The site posed a problem of mixed chemistry: a binder had to cover a broad patch of aromatic and aliphatic side chains while accommodating the polar groups among them. The target was a PemK/MazF family toxin from an Enterococcus type II toxin-antitoxin system.

Target sequence: MKSNLSQRNILTDNKGHMYLVLSADVFYDTYERVIVCKVTDAATEAPLEVKINLEPSKHSMIVDCSEFFTINPSADLYTLSGTCDEGEFLIVAQTFLAIFDFPFFD

Starting minibinder, 73 residues: SMTVEEAQAMMQKLKDDPKFRPILTALLYELLDAVLEVIAKMQEEELEEKLKEVKEKFEKKLVKKVEEFLANN

A model of the two together, with the target as the first chain:
């Protein structure tokens, strides 16, 4: 398991794009890839945005739960930029799952 | 016994209960992991069918966990 690719970590690629890891470590161990959501530093008018604060810096970011995809970490250079707090991550997870018509808390 | 709708309503009432919150958190992680696994493996048409199966399994587990919680608390 690679520590940079752990669930709730926020990665930055070599072009400065940021991503929040949704998938568990065992997912990476199994498929050699992770599933992520796009992260930005500014809100848009997209309907499934969740505000988070990076740990430990507390820098405010926006997760677009509708923009998700799989990355292969060996194909691109990714660095660890922070971690999403568990409370905020659960909000992200619920928002993402709402895309698939699963129960929404609140 | 309890319907899915009743369990979902009870879940909303209990979401902030400190004894229930860890149960709900574990269920949410399980659901997230199951959905991501389906996404990883499936062509689009199979995706819809498998997600329906995951949803039904989650609903059954939710009912069970809510019933167990109420019986013990």
């Amino acid at each position: 398991m690679k520590s940079n690719l752990s669930q709730r970590n926020i990665l930055t690629d070599n072009k400065g794009h940021m991503y929040l890891v949704l998938s568990a470590d065992v997912f990476y161990d199994t498929y050699e890839r992770v599933i992520v959501c796009k992260v930005t530093d500014a809100a848009t008018e997209a309907p499934l945005e969740v505000k988070i604060n990076l740990e430990p810096s507390k820098h405010s970011m926006i997760v677009d739960c509708s923009e998700f995809f799989t990355i292969n970490p060996s194909a691109d250079l990714y660095t660890l930029s922070g971690t999403c707090d568990e409370g905020e991550f659960l909000i992200v997870a619920q928002t993402f799952l709402a895309i698939f018509d699963f129960p929404f808390f609140d | 016994s309890m319907t899915v709708e009743e369990a979902q309503a009870m879940m909303q009432k209990l979401k902030d209960d400190p004894k229930f919150r860890p149960i709900l958190t574990a269920l949410l992680y399980e659901l997230l992991d199951a959905v991501l696994e389906v996404i990883a493996k499936m062509q689009e048409e199979e995706l819809e069918e498998k997600l329906k199966e995951v949803k039904e399994k989650f609903e059954k587990k939710l009912v069970k966990k809510v019933e167990e919680f109420l019986a013990n608390n």

Every structure and outcome here reflects a computed view of the interface, not a laboratory measurement. The binder's second helix lay against target Phe89, Leu90, Phe96 and Leu97, while its first and third helices met the target's phenylalanine-rich tail. All changes were made in the binder.

Trial 1 applied Met11Ala + Gln12Lys + Glu30Gln + Glu37Asp to the starting design. Met11 and Gln12 had touched target Phe105, and Gln12 had hydrogen-bonded to the backbone of target Phe104. Glu37 had engaged target Tyr31, while Glu30 had no steady partner. The variant ranked higher and became the working design. The backbone bond was lost, but Asp37 still bonded to target Tyr31, and binder Phe58 and Leu62 reached target Phe105, perhaps using room left by the smaller Ala11.

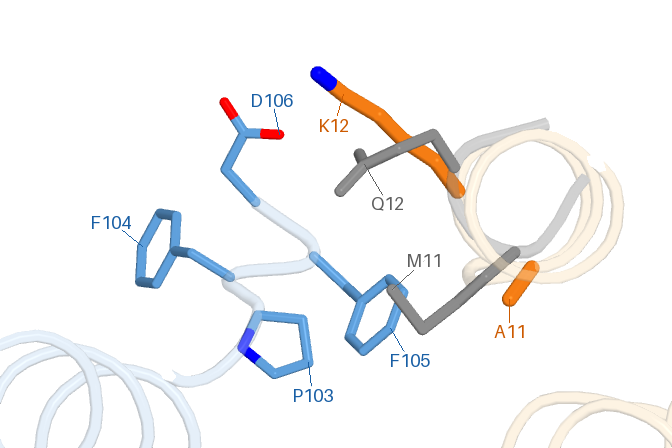
Gln12Lys and Met11Ala near target Phe104 and Phe105, with old side chains gray, new ones orange and target residues blue. Each close-up shows one of several predicted models, with close polar atoms joined by dashes; a bond that most other predictions lack is treated as absent in the text.

Trial 2 made Gln8Ile + Leu36Asn + Ala40Pro + Val63Ile. Gln8 had grazed the target's tail, Leu36 had nestled among target Leu22, Phe27, Ile35 and Phe96, and Ala40, in a loop, had met target Phe27, Tyr31 and Arg33. Val63 had no lasting contact. Predicted affinity was higher, and all four changes were carried forward. Ile8 rested on target Pro103 and Pro40 on target Phe27, while Asn36 hydrogen-bonded to the backbone of target Leu22. No single change could be credited.

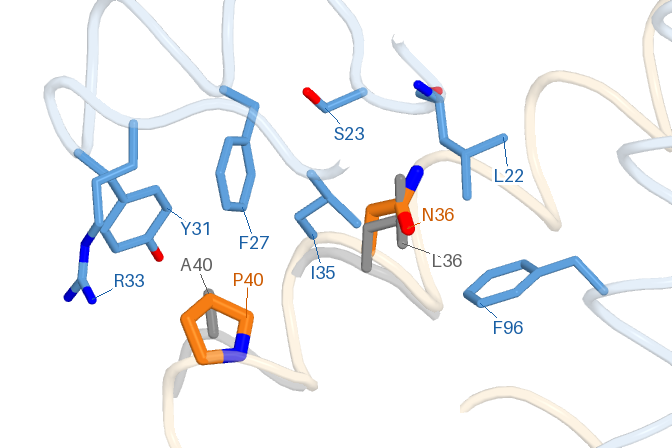
Leu36Asn and Ala40Pro near target Leu22, Phe27 and Ile35.

Trial 3 tested Leu32Asn + Asp33Thr + Val54Ile + Lys55Tyr. In the second helix, Leu32 had covered target Phe89, Ala93 and Phe96, and Asp33 had bonded to target Gln7. In the third, Val54 had brushed target Phe102, and Lys55 had paired with target Asp101. The variant ranked far lower and could not be placed reliably. A polar amide in the hydrophobic patch and the loss of a salt bridge were plausible causes.

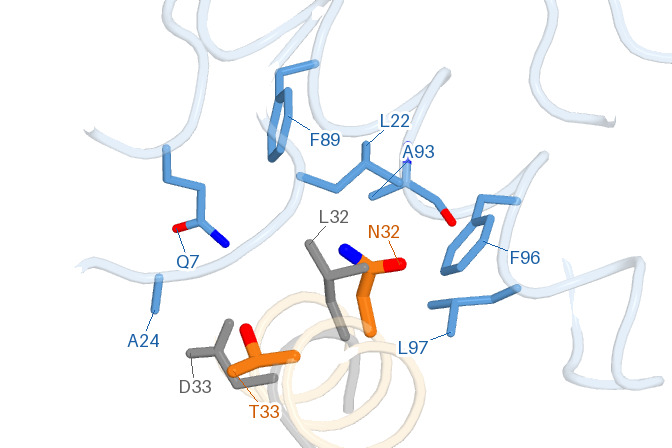
Leu32Asn and Asp33Thr overlaid on the earlier pose, near target Gln7, Phe89 and Phe96.

Trial 4 restored starting residues with Ile8Gln + Lys12Gln + Asn36Leu + Pro40Ala. The outgoing residues had touched target Pro103, Phe105, Leu22 and Phe27, respectively. Predicted affinity was about the same, and the working design was retained. Leu36 regained its broad packing and Gln12 bonded to target Asp106, but binder Asp33 lost its bond to target Gln7. Gains and losses may have balanced.

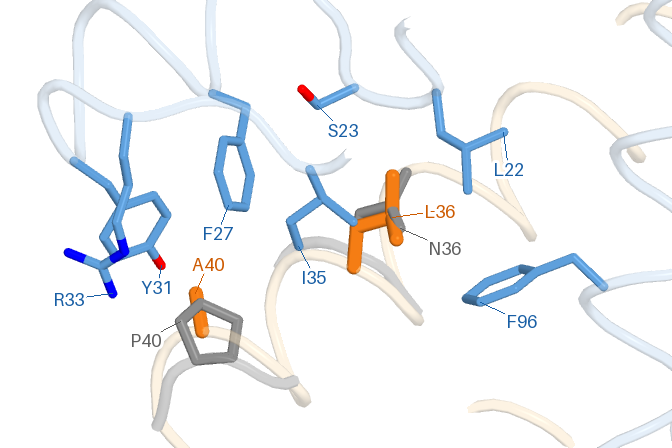
Asn36Leu and Pro40Ala near target Leu22, Phe27 and Phe96.

Trial 5 made Lys12Leu in the first helix, where the lysine had leaned on target Phe105. This was a far poorer predicted binder, with no dependable binding geometry. The contacts did not explain the drop, although the tolerance of glutamine suggested a preference for a polar side chain.

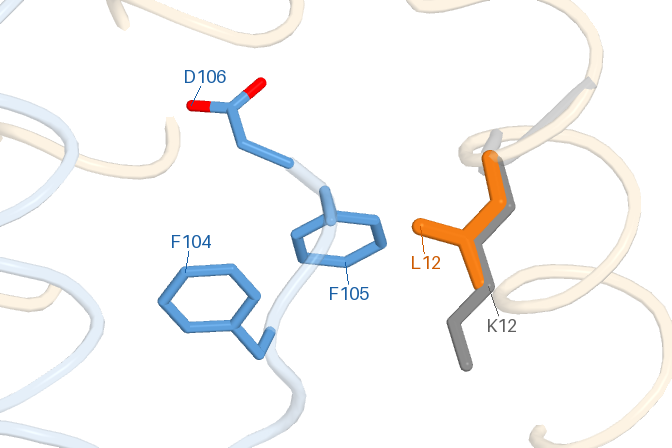
Lys12Leu overlaid on the earlier pose, near target Phe105 and Asp106.

Trial 6 combined Ala11Gln + Asn36Leu + Asp37Glu + Lys41Glu. Ala11 had touched target Phe105, Asn36 had bonded to target Leu22, and Asp37 and Lys41 had bonded to target Tyr31. The variant ranked lower. Glu41 formed a salt bridge with target Arg33, but the hydrogen bonds to target Tyr31 disappeared and Gln11 only skimmed target Phe105, losses that may have outweighed the new ion pair.

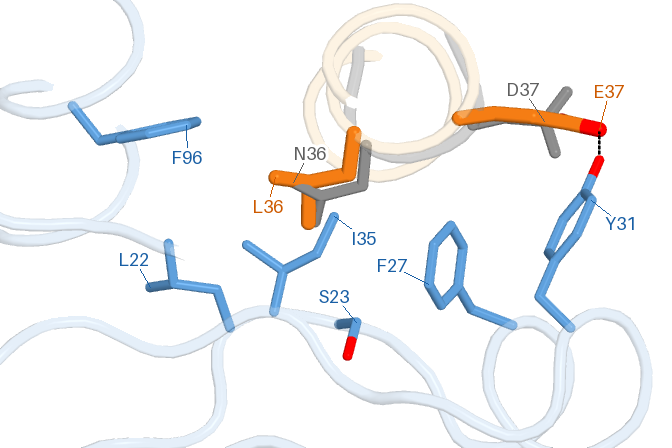
Asn36Leu and Asp37Glu near target Leu22, Tyr31 and Ile35.

Trial 7 introduced Leu28Pro, where the leucine had lain against target Gln94 and Phe105. Predicted affinity was far lower, and no reliable complex emerged. Proline cannot donate a backbone hydrogen bond, so it probably disturbed the second helix as well as removing nonpolar surface.

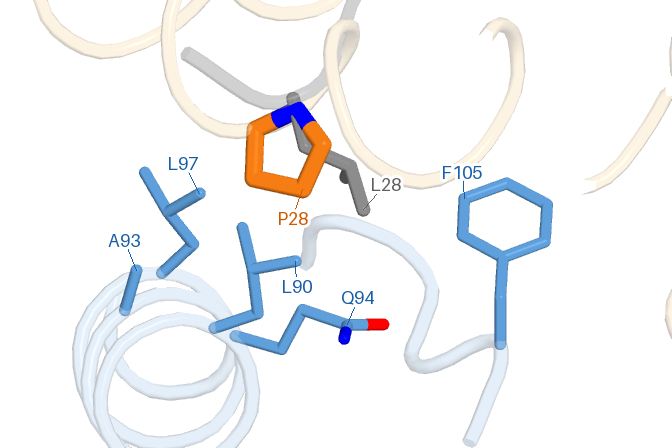
Leu28Pro overlaid on the earlier pose, near target Gln94 and Phe105.

Trial 8 made Ala11Lys + Tyr29Arg + Pro40Ala + Val54Ala. Tyr29 had spanned target Gln7, Phe89 and Leu90. Ala11 had met target Phe105, Pro40 target Phe27, and Val54, marginally, target Phe102. The variant ranked far lower, and its placement was uncertain. New charges beside the target's phenylalanines may have been costly to bury.

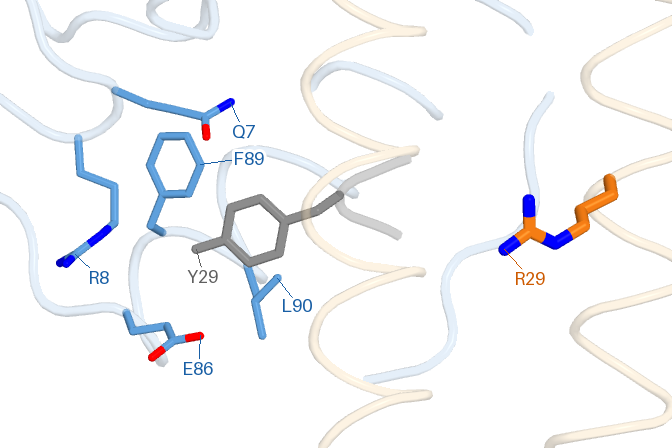
Tyr29Arg overlaid on the earlier pose, near target Gln7, Phe89 and Leu90.

Trial 9 altered the second helix with Thr25Ile + Tyr29Arg + Asn36Leu + Asp37Glu. Thr25 and Tyr29 had shared target Leu90, while Asn36 and Asp37 had bonded to target Leu22 and Tyr31. The result was a far poorer predicted binder without a well-defined position. Tyr29Arg was again a suspect, though it was never tested alone.

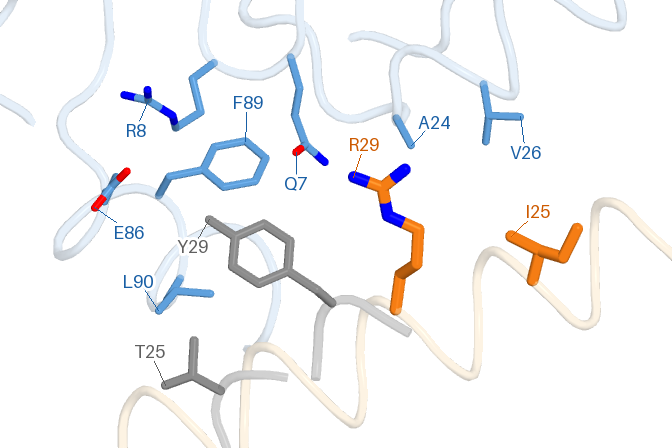
Tyr29Arg and Thr25Ile near target Glu86, Phe89 and Leu90.

Trial 10 tested Ala26Lys + Asn36Asp + Pro40Ala + Gln43Ser. Asn36 had bonded to the backbone of target Leu22 and Pro40 had touched target Phe27, whereas the others lacked steady partners. Predicted affinity was far lower, and the new contacts could not be assigned. Since position 36 had accepted neutral leucine and asparagine, a charge near target Ile35 was a likely liability.

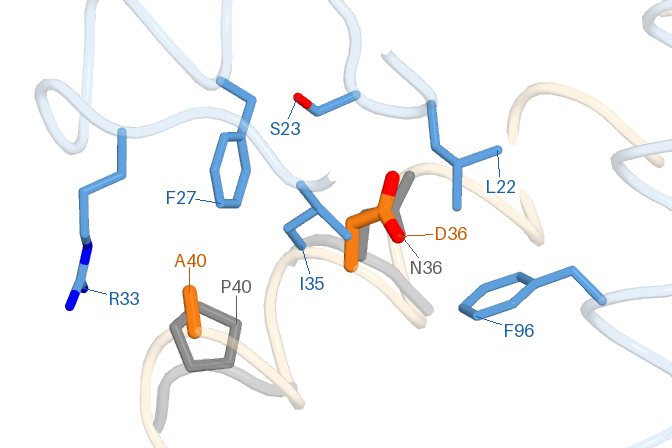
Asn36Asp and Pro40Ala near target Leu22, Phe27 and Ile35.

Trial 11 introduced Leu47Phe in the third helix, where the leucine had made no consistent target contact. The variant was a far better predicted binder and became the working design. Phe47 settled against target Phe100, and binder Tyr29 recovered a hydrogen bond to target Glu86. The larger ring probably bridged a gap that leucine could not, extending the hydrophobic interface.

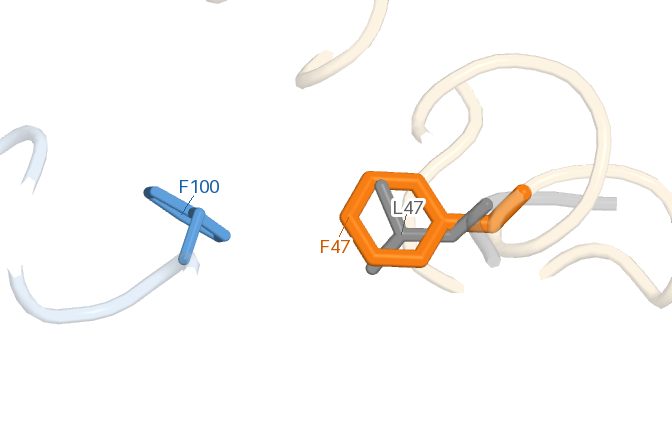
Leu47Phe near target Phe100.

Trial 12 made Ala11Leu + Leu32Lys + Asp37Phe + Phe47Asp. Ala11 had touched target Phe105, Leu32 target Phe89 and Phe96, and Phe47 target Phe100, while Asp37 had only grazed target Phe27 and Tyr31. The variant ranked far lower, with no trustworthy arrangement. Placing charges at positions 32 and 47, both facing aromatic rings, was the likeliest cause.

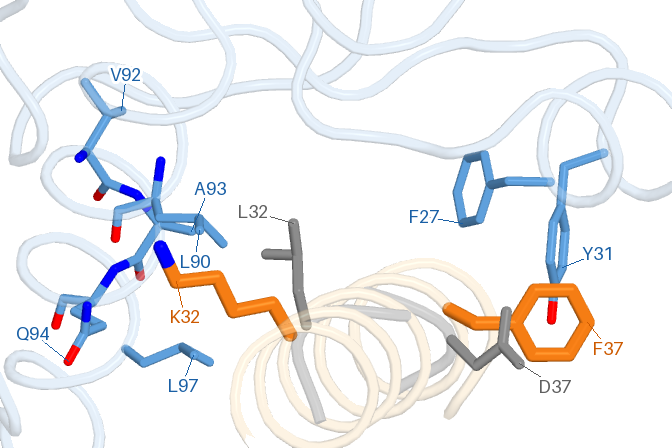
Leu32Lys and Asp37Phe overlaid on the earlier pose, near target Phe27, Tyr31 and Ala93.

Trial 13 combined Arg21Lys + Leu28Phe + Leu51Lys + Leu62Asp. Arg21 had formed a salt bridge with target Asp106, Leu28 and Leu62 had contacted target Phe105, and Leu51 had covered target Phe100 and Phe102. Predicted affinity was far lower, and the interface was unresolved. Charges replacing third-helix leucines probably spoiled packing around the target's tail, and Phe28 may have added crowding.

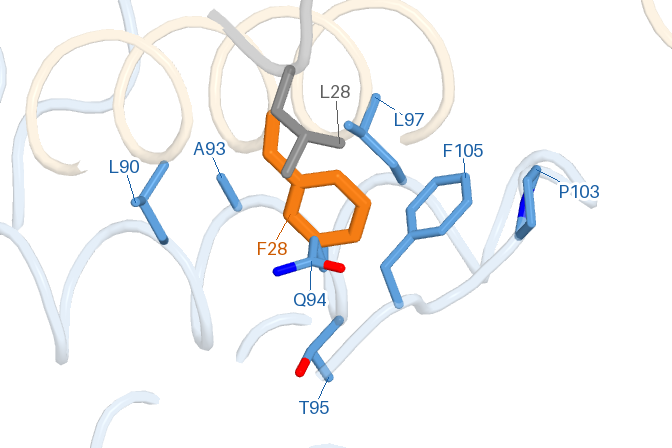
Leu28Phe overlaid on the earlier pose, near target Gln94, Leu97 and Phe105.

Trial 14 tested Ile8Met + Arg21Ile + Leu24Phe + Lys55Leu. Ile8 and Leu24 had rested on target Pro103 and Phe105, while Arg21 and Lys55 had paired with target Asp106 and Asp101. This was a far poorer predicted binder that could not be positioned with confidence. Removing both positive charges may have left the target's aspartates uncompensated.

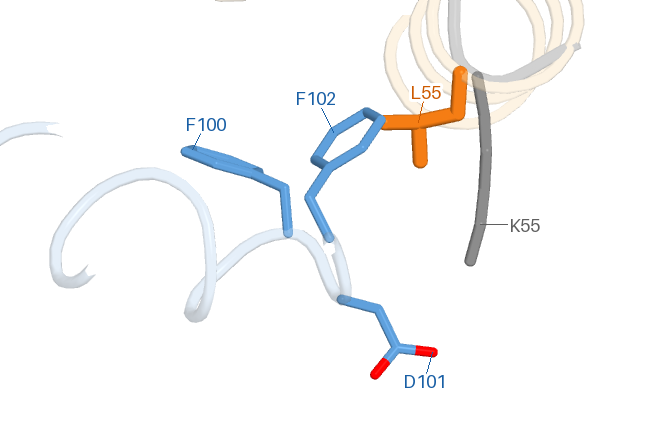
Lys55Leu overlaid on the earlier pose, near target Asp101 and Phe102.

Trial 15 made Ala11Met + Asn36Leu + Asp37Glu + Met42Ala. Ala11 had met target Phe105, Asn36 target Leu22, Phe27 and Ile35, and Met42 target Phe68, while Asp37 had brushed target Tyr31. The variant ranked far lower. Glu37 bonded to target Tyr31, but Ala42 made no steady contact, Met11 lay on target Phe104 instead of Phe105, and binder Ile8 lost target Pro103. The bulkier residue at position 11 may have displaced the tail.

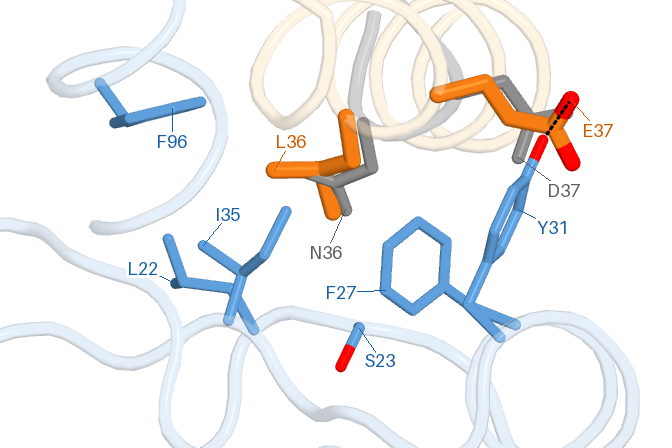
Asn36Leu and Asp37Glu near target Leu22, Phe27 and Tyr31.

Trial 16 introduced Asp33Glu + Asn36Trp + Pro40Val + Phe47Ile. Asp33 and Asn36 had bonded to target Gln7 and Leu22, Pro40 had touched target Phe27 and Tyr31, and Phe47 target Phe100. Predicted affinity was far lower, with no clear binding mode. Isoleucine, like leucine, was probably too short at position 47, and tryptophan may have been too large at 36.

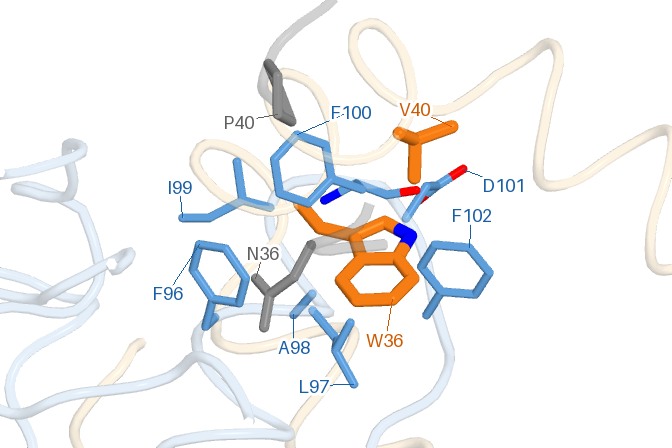
Asn36Trp and Pro40Val overlaid on the earlier pose, near target Phe96 and Phe100.

Trial 17 combined Ile8Val + Ala11Leu + Leu31Phe + Leu51Arg. Ile8 and Ala11 had contacted target Pro103 and Phe105, Leu31 target Leu97 and Phe102, and Leu51 target Phe100 and Phe102. The variant ranked far lower and gave no reliable complex. A charge at position 51 or added bulk at 11 and 31 could have been responsible.

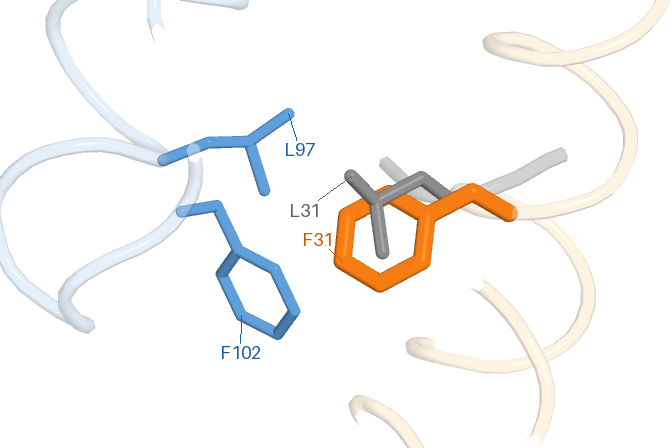
Leu31Phe overlaid on the earlier pose, near target Leu97 and Phe102.

The best design was that of trial 11, which ranked far higher than the start and had a confidently predicted interface. It carried Gln8Ile + Met11Ala + Gln12Lys + Glu30Gln + Leu36Asn + Glu37Asp + Ala40Pro + Leu47Phe + Val63Ile.

Final sequence: SMTVEEAIAMAKKLKDDPKFRPILTALLYQLLDAVNDVIPKMQEEEFEEKLKEVKEKFEKKLIKKVEEFLANN

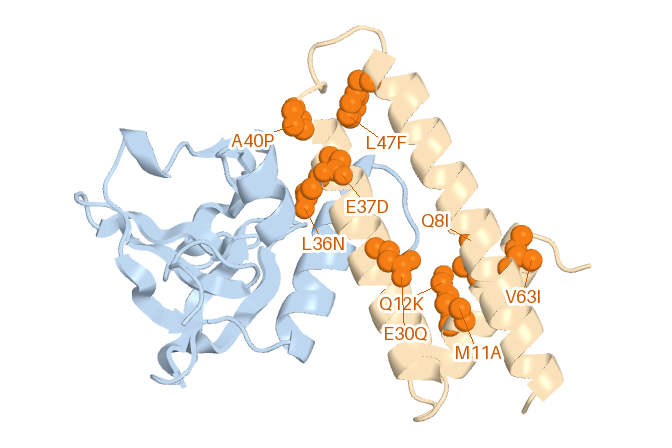
The final complex, with the target pale blue, the binder pale orange and side chains that differ from the start as orange spheres.

Overall, the predictions favored an unbroken second helix presenting nonpolar Leu28, Leu31, Leu32 and Val35 to the target's hydrophobic patch, with Tyr29 over target Phe89 and Leu90. They favored an aromatic ring at binder position 47 reaching target Phe100, the only gain isolated to one change, and a polar residue rather than leucine at 12. Less certainly, because the changes came in groups, they favored a small residue at 11, a neutral one of moderate size at 36, aspartate over glutamate at 37, leucines at 51 and 62, and positive charges at 21 and 55 facing target Asp106 and Asp101. They disfavored proline at 28 and combinations that put charged or strongly polar groups in place of the side chains covering the target's phenylalanines.